# Designing an antibody Fv against a GntR family transcriptional regulator

The target is a GntR family transcriptional regulator from a Bacillota bacterium: MDIVLSSKSPLPIYKQIEECIKSDILSRKLKGDEPLPSIRQLASSLKISVITIKNAYEELEKDGFIYSCPGKGFYVCFFTEAQLRLYKKAIVKQTIENQMSYLRPMGISEEEIKDVFKNVK

The starting Fv, numbered sequentially along each chain: VH: QVQLVESGGGVVQPGRSLRLSCASSGFTFKIDAIHWVRQPPGKGLEWVAFIIYAADDKYYSDSVKGRFTISRDNSKNTVYLQMNSLRAEDTALYYCAREPAEIIFLGYLAYWGQGTLVTVSS VL: EIVLTQSPSSLSASVQDRVTITCRASQVIDSQVAWFQQKPGKAPKLLIYASLVLYSGVPSRFRGSGSGTDFTLTISSLQPEDFATYYCQQYYSLLTTFGGGTKVDIK

Co-folded model of the target and the binder:
Amino acid sequence: MDIVLSSKSPLPIYKQIEECIKSDILSRKLKGDEPLPSIRQLASSLKISVITIKNAYEELEKDGFIYSCPGKGFYVCFFTEAQLRLYKKAIVKQTIENQMSYLRPMGISEEEIKDVFKNVK
Amino acid sequence: QVQLVESGGGVVQPGRSLRLSCASSGFTFKIDAIHWVRQPPGKGLEWVAFIIYAADDKYYSDSVKGRFTISRDNSKNTVYLQMNSLRAEDTALYYCAREPAEIIFLGYLAYWGQGTLVTVSS
Amino acid sequence: EIVLTQSPSSLSASVQDRVTITCRASQVIDSQVAWFQQKPGKAPKLLIYASLVLYSGVPSRFRGSGSGTDFTLTISSLQPEDFATYYCQQYYSLLTTFGGGTKVDIK
């Protein structure tokens, strides 16, 4: 598990941790039913507060990426290739819709947006 | 807490249509998977369909494919089941159900409504 | 379609009995099995997911086991509130399915 934190990122530290773990799960670097470090272990390793790690793990659990076993810790949820593909598709669709909602009030036409997408590399 | 409330059940003749609604309260849907599961009186559970809310992706059991359509309305935070060409074997209590996760799809159903009864009879 | 066969279809038991219910899948589904409890007139209640993980708030007398095709729900000491119908669900496929149910009646 590779967590890289940046003081220059606009994201809060707990959000950066969440995104790093999420990325490792989606790329299968972290496999289903694999144990995560304890909150205390990860806090010590990254030299940040226990509360920050707890918040990141709670968000990951709420979002369905990890689960907890009482007295045993946190684990990566198991996903089939079909489930991961559906999630990635949903994220792409939501991201595009969010950008469209931002762009529409600016008076940018759908034709202009389509032209830009043709040239995205 | 997530609450799911089904509505729109009733008595209809074979070949007719009916639309069920599932309202969700407690927060705004993001990338949620919402399912319909039915239970004929005195019988077991049968999965019907699910929708991935944000992606508008839809999946159906073979028993309803081509006759039923699941859909959503973002402005009302509501999922629908349009049931066309109804048959006697579609008689059941229809549950709306949701997975425990708010974003990713786990496949198992943690939150259930109380159901709405659909009776298809002559 | 993945068919789940539950066994037995019904059973009678006394309070404090150990009860075992099985669910057999028509193909390998790894550990992608959930167990539900349903009382008459009520919606199903999630007990176990991932074959063996207790859902939040579920008593520890409920235990799941199995992987591959054969799965078991065990109630170690049956309580009066445990008389209900139990269902397994496979969520290995996006086209999820339920078992036929096992009714646990008071003897």

All structures and binding outcomes here are computed predictions, and none has been measured.

1. Q: The starting Fv is the first reference. Its VH Y59 rests against target L86, and VL Y49 against target Y67. Is binding predicted to be tighter or looser after VH Y59D/VL Y49R? A: Looser. No reliable pose emerges. Trading two aromatic rings for charges probably spoils nonpolar contact, though either replacement could be responsible.

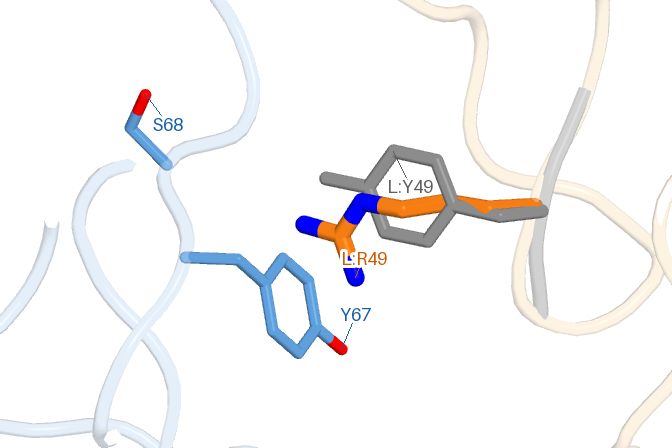
VL Y49R, laid onto the earlier design's pose near target Y67 and S68, with the old side chain gray, the new one orange and target residues blue. The close-ups each come from a single predicted structure, whose polar contacts are dashed; the text follows the consensus of the predictions, so the two can differ.

2. Q: VH I31 lies against target A90 and Q94, while VL D30 grazes target F78. Is predicted binding lost with VH I31T/VL D30N? A: No, it's preserved, and the reference stays. Both new residues make only faint contact, VH T31 with Q94 and VL N30 with F78. Gains elsewhere, such as VH Y53 meeting Q94, may offset contacts lost at target L86, Y87 and A90.

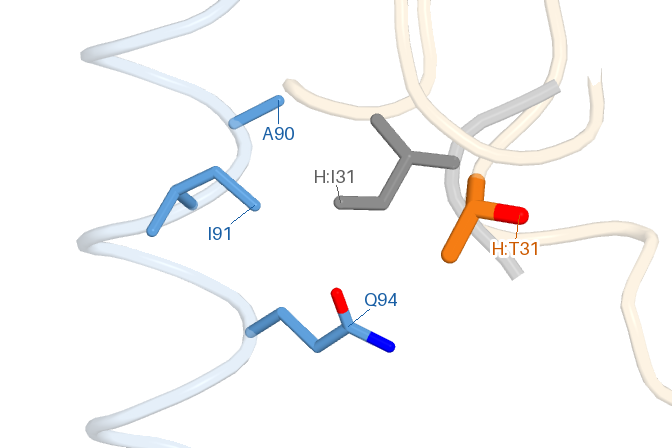
VH I31T with target A90, I91 and Q94.

3. Q: VH D57 lies against target K89 and forms salt bridges with both K89 and K93. Does VH D57L weaken predicted binding? A: Yes, it does. The model cannot place this design with confidence. Leucine is similar in size to aspartate but uncharged, so the likely cost is leaving the lysines without their partner.

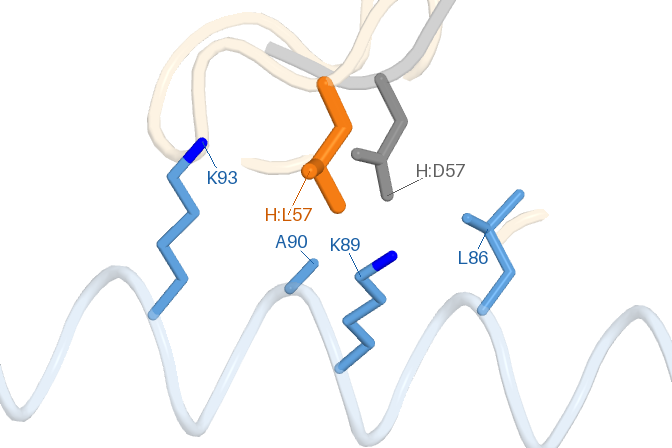
VH D57L with target L86, K89, A90 and K93.

4. Q: If the binder carried VH D57K, replacing that same salt-bridging aspartate, would its predicted binding get stronger? A: No, it would weaken instead. Again there is no dependable pose. Lysine would bring positive charge toward target K89 and K93. Since neutral leucine also does worse, losing the acid may be explanation enough.

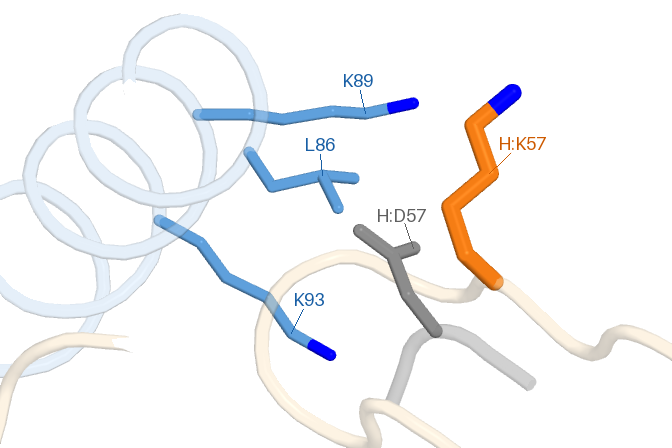
VH D57K with target L86, K89 and K93.

5. Q: VL Y92 brushes target T80, and VL L94 sits against target A82 and L86. Is modelled binding tighter or looser after VL Y92W/L94I? A: Neither, really. The tryptophan meets T80 more fully, the isoleucine keeps both contacts, and VL Q32 gains a hydrogen bond to target Q83. These conservative replacements seem tolerated, but neither is kept.

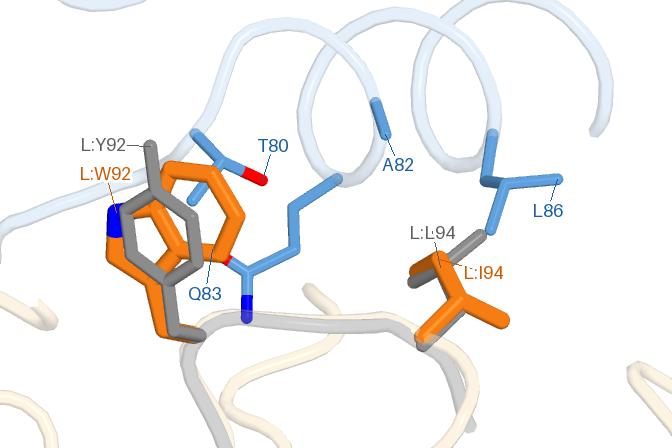
VL Y92W/L94I with target T80, A82, Q83 and L86.

6. Q: VL D30 only just reaches target F78. Is predicted binding lost with VL D30Q? A: No, it's gained, and this design becomes the reference. The glutamine settles against F78, and VL Y92 now joins it there. Extra length probably matters more than removing the charge, since the shorter asparagine in design 2 only skims the ring.

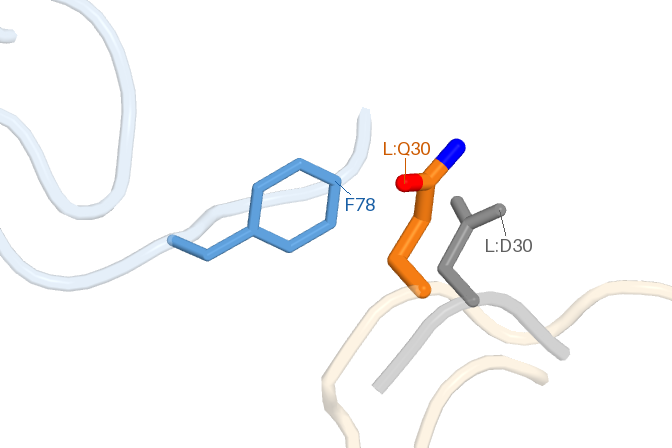
VL D30Q with target F78.

7. Q: VH A55 touches target A90 and makes a backbone hydrogen bond to K93, while VH I103 contacts target D63 and Y87. Does VH A55T/I103L weaken predicted binding? A: No, it strengthens it, and both replacements enter the reference. The threonine spans K89, A90 and K93, and VH A54 takes over the bond to K93. The leucine keeps D63 and makes a backbone hydrogen bond to Y87, while VL Q32 bonds to target Q83. A closer fit along the target helix may outweigh VH R72 now lying near the like-charged K93, but the credit cannot be divided.

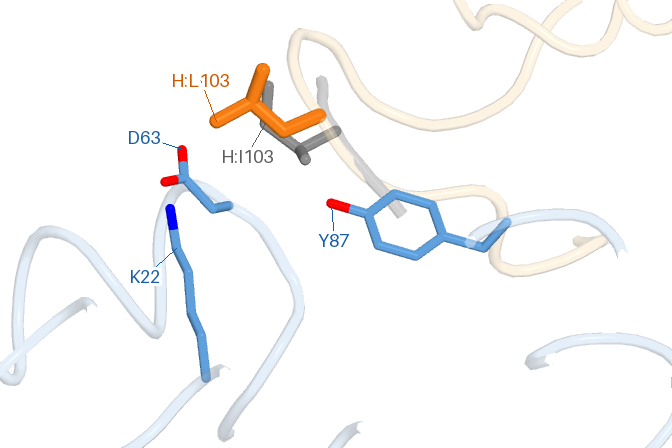
VH I103L with target K22, D63 and Y87.

8. Q: VH E102, initially paired with target K62, has no consistent contact in the current reference, and VL V53 touches target Y67. If the binder carried VH E102R/VL V53A, would its predicted binding get stronger? A: Yes, it would, and both are carried forward. The arginine forms salt bridges with target E59 and D63, lies along K62 and D63, and bonds backbone to backbone with K62. VH I104 gains a similar bond with D63. The alanine still meets Y67, now joined by VL Y49 and A50. Matching the acidic patch is a plausible cause, as is making room around Y67, but neither replacement is tested alone.

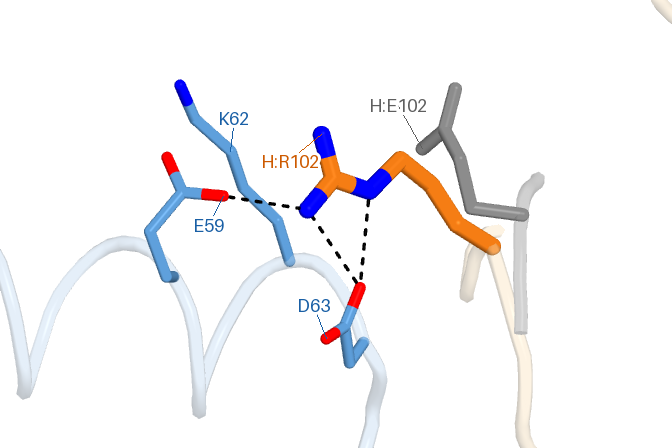
VH E102R with target E59, K62 and D63.

9. Q: VL S31 hydrogen-bonds to target D33. Is predicted binding tighter or looser after VL S31T? A: Neither, really, so serine stays. Threonine keeps the bond and adds some nonpolar contact with D33. The shared hydroxyl appears to do the useful work.

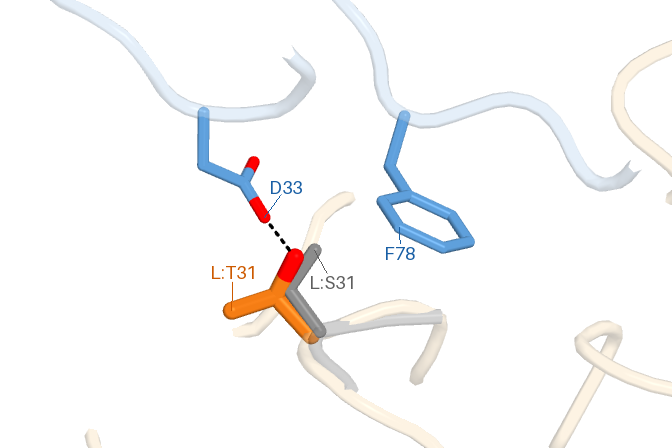
VL S31T with target D33 and F78.

10. Q: VL Y92 now rests against target F78 and T80. Is modelled binding lost with VL Y92F? A: No, it's preserved, and the reference is unchanged. Phenylalanine makes the same contacts, suggesting that the ring supplies them and the hydroxyl is dispensable.

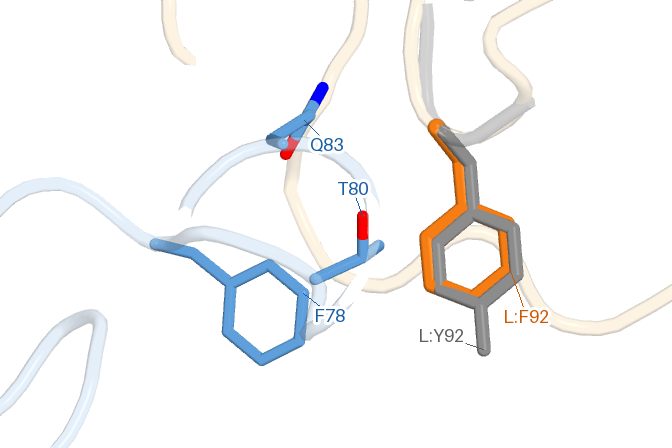
VL Y92F with target F78, T80 and Q83.

11. Q: VL A50 touches target Y67, and VL L52 touches target C69. Does VL A50I/L52H weaken predicted binding? A: Yes, it does. Both new side chains meet Y67, the histidine giving up C69. VL Y49 and A53 lose Y67, and VL S31 loses its bond to target D33. Added bulk may displace the neighbors, though the effects of the two replacements cannot be separated.

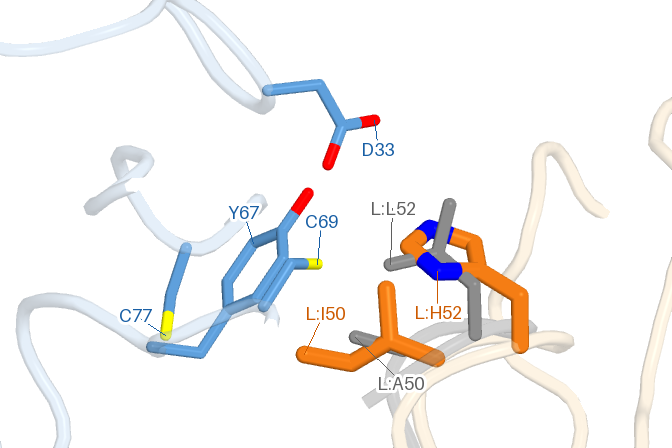
VL A50I/L52H with target D33, Y67, C69 and C77.

12. Q: VH I52 contacts target L86. VH L106 lies against target C77 and F79, with a backbone hydrogen bond to Q83. If the binder carried VH I52V/L106I, would its predicted binding get stronger? A: No, it would stay about the same, and neither is kept. The valine retains L86, but the isoleucine holds only F79. New contacts from VH F50 and D57 to L86 may compensate.

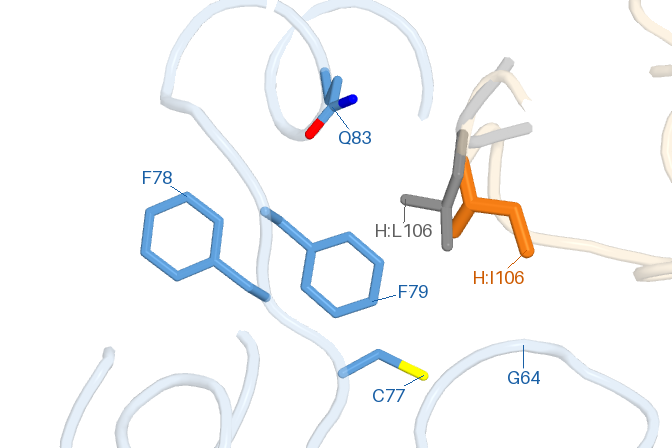
VH L106I with target G64, C77, F78, F79 and Q83.

13. Q: VH A54 touches target A90 and bonds through its backbone to K93, while VH L106 meets target C77, F79 and Q83. Is predicted binding tighter or looser after VH A54V/L106I? A: Neither, really, so the reference stands. The valine drops the hydrogen bond but covers A90, K93 and Q94. The isoleucine again keeps only F79, which hints that this is the contact that counts.

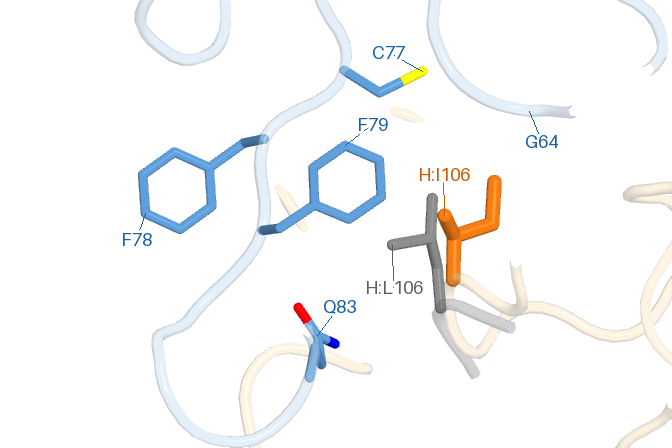
VH L106I with target G64, C77, F78, F79 and Q83.

14. Q: VH I31 lies against target A90, I91 and Q94, and VL S31 bonds to target D33. Is predicted binding lost with VH I31L/VL S31T? A: No, it's preserved, though neither is adopted. The leucine misses I91, the threonine behaves as in design 9, and VH L106 loses its bond to target Q83. Neither lost contact seems essential.

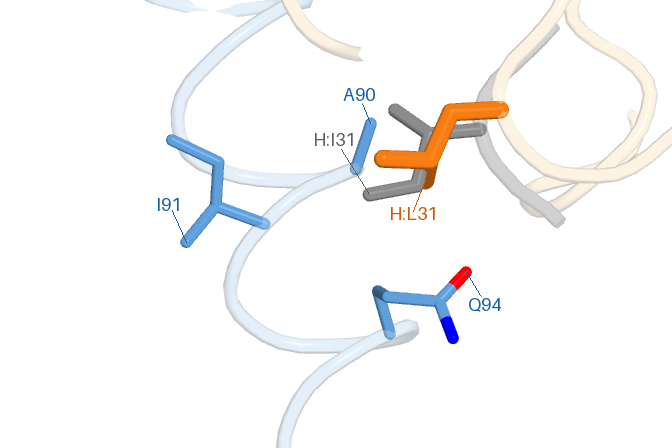
VH I31L with target A90, I91 and Q94.

15. Q: VL Q32 lies against target F78 and hydrogen-bonds to its backbone and to Q83. VL Y92 covers F78 and T80. Does VL Q32W/Y92T weaken predicted binding? A: Yes, by a large margin. The tryptophan contacts target C77 and F78 but makes neither bond, and the threonine scarcely reaches T80. VH R102, I104 and L106 also lose contacts, with target K62, G64 and Q83 respectively. Losing both a polar anchor and a ring probably unsettles the wider interface, with each replacement's share unknown.

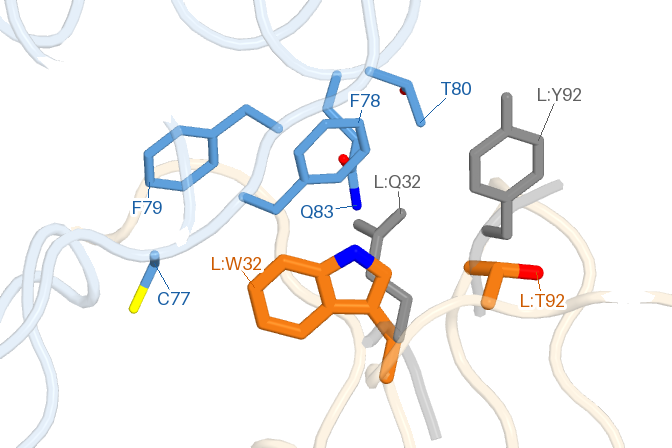
VL Q32W/Y92T with target C77, F78, F79, T80 and Q83.

16. Q: VH F105 now makes only glancing contact with target Q83, L86 and Y87. If the binder carried VH F105L, would its predicted binding get stronger? A: No, it would stay about the same, so phenylalanine remains. Leucine is just as lightly engaged, and VH T55 gains contact with target K93. The ring seems to contribute little here.

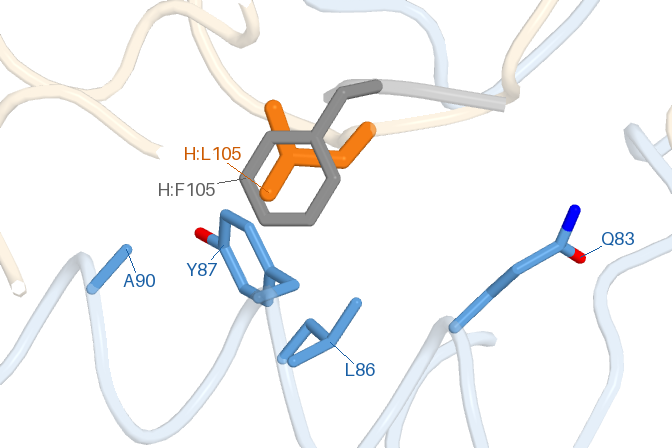
VH F105L with target Q83, L86, Y87 and A90.

The best overall is design 8, carrying VH A55T/E102R/I103L and VL D30Q/V53A. It is predicted to bind far better than the start, with moderate confidence in the modelled interface.

Its sequence: VH: QVQLVESGGGVVQPGRSLRLSCASSGFTFKIDAIHWVRQPPGKGLEWVAFIIYATDDKYYSDSVKGRFTISRDNSKNTVYLQMNSLRAEDTALYYCAREPARLIFLGYLAYWGQGTLVTVSS VL: EIVLTQSPSSLSASVQDRVTITCRASQVIQSQVAWFQQKPGKAPKLLIYASLALYSGVPSRFRGSGSGTDFTLTISSLQPEDFATYYCQQYYSLLTTFGGGTKVDIK

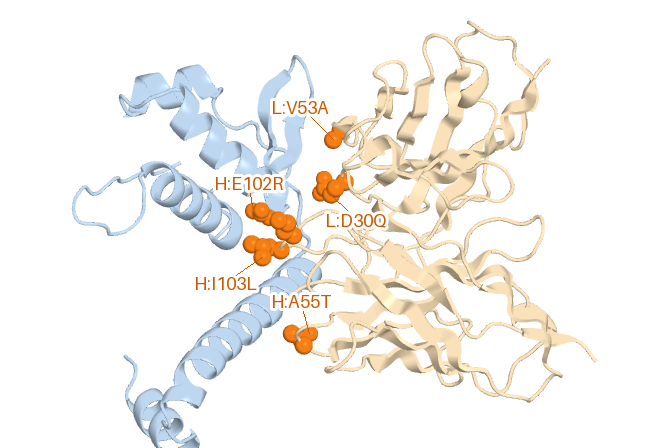
The final complex, with the target pale blue, the binder pale orange and side chains that differ from the start as orange spheres.

What does this target want from a binder? The predictions favor an acid at VH 57 facing target K89, and, from a paired replacement, arginine at VH 102 facing E59 and D63. Nonpolar VH I104 and L106 cover the patch around target F79, while VH I52, VH Y59 and VL L94 gather around L86. Threonine at VH 55 and leucine at VH 103 are favored together. Near target F78, the models favor glutamine at VL 30, hydrogen-bonding glutamine at VL 32 and an aromatic ring at VL 92. A small hydroxyl side chain at VL 31 suits target D33, and VL Y49 with alanines at VL 50 and 53 suits Y67.

Conservative replacements at VH 31, 52, 54, 105 and 106 or VL 94 make little predicted difference. The predictions argue against removing the acid at VH 57 and against three pairs of changes: charging VH 59 and VL 49, putting isoleucine and histidine at VL 50 and 52, and above all giving up both the glutamine at VL 32 and the ring at VL 92.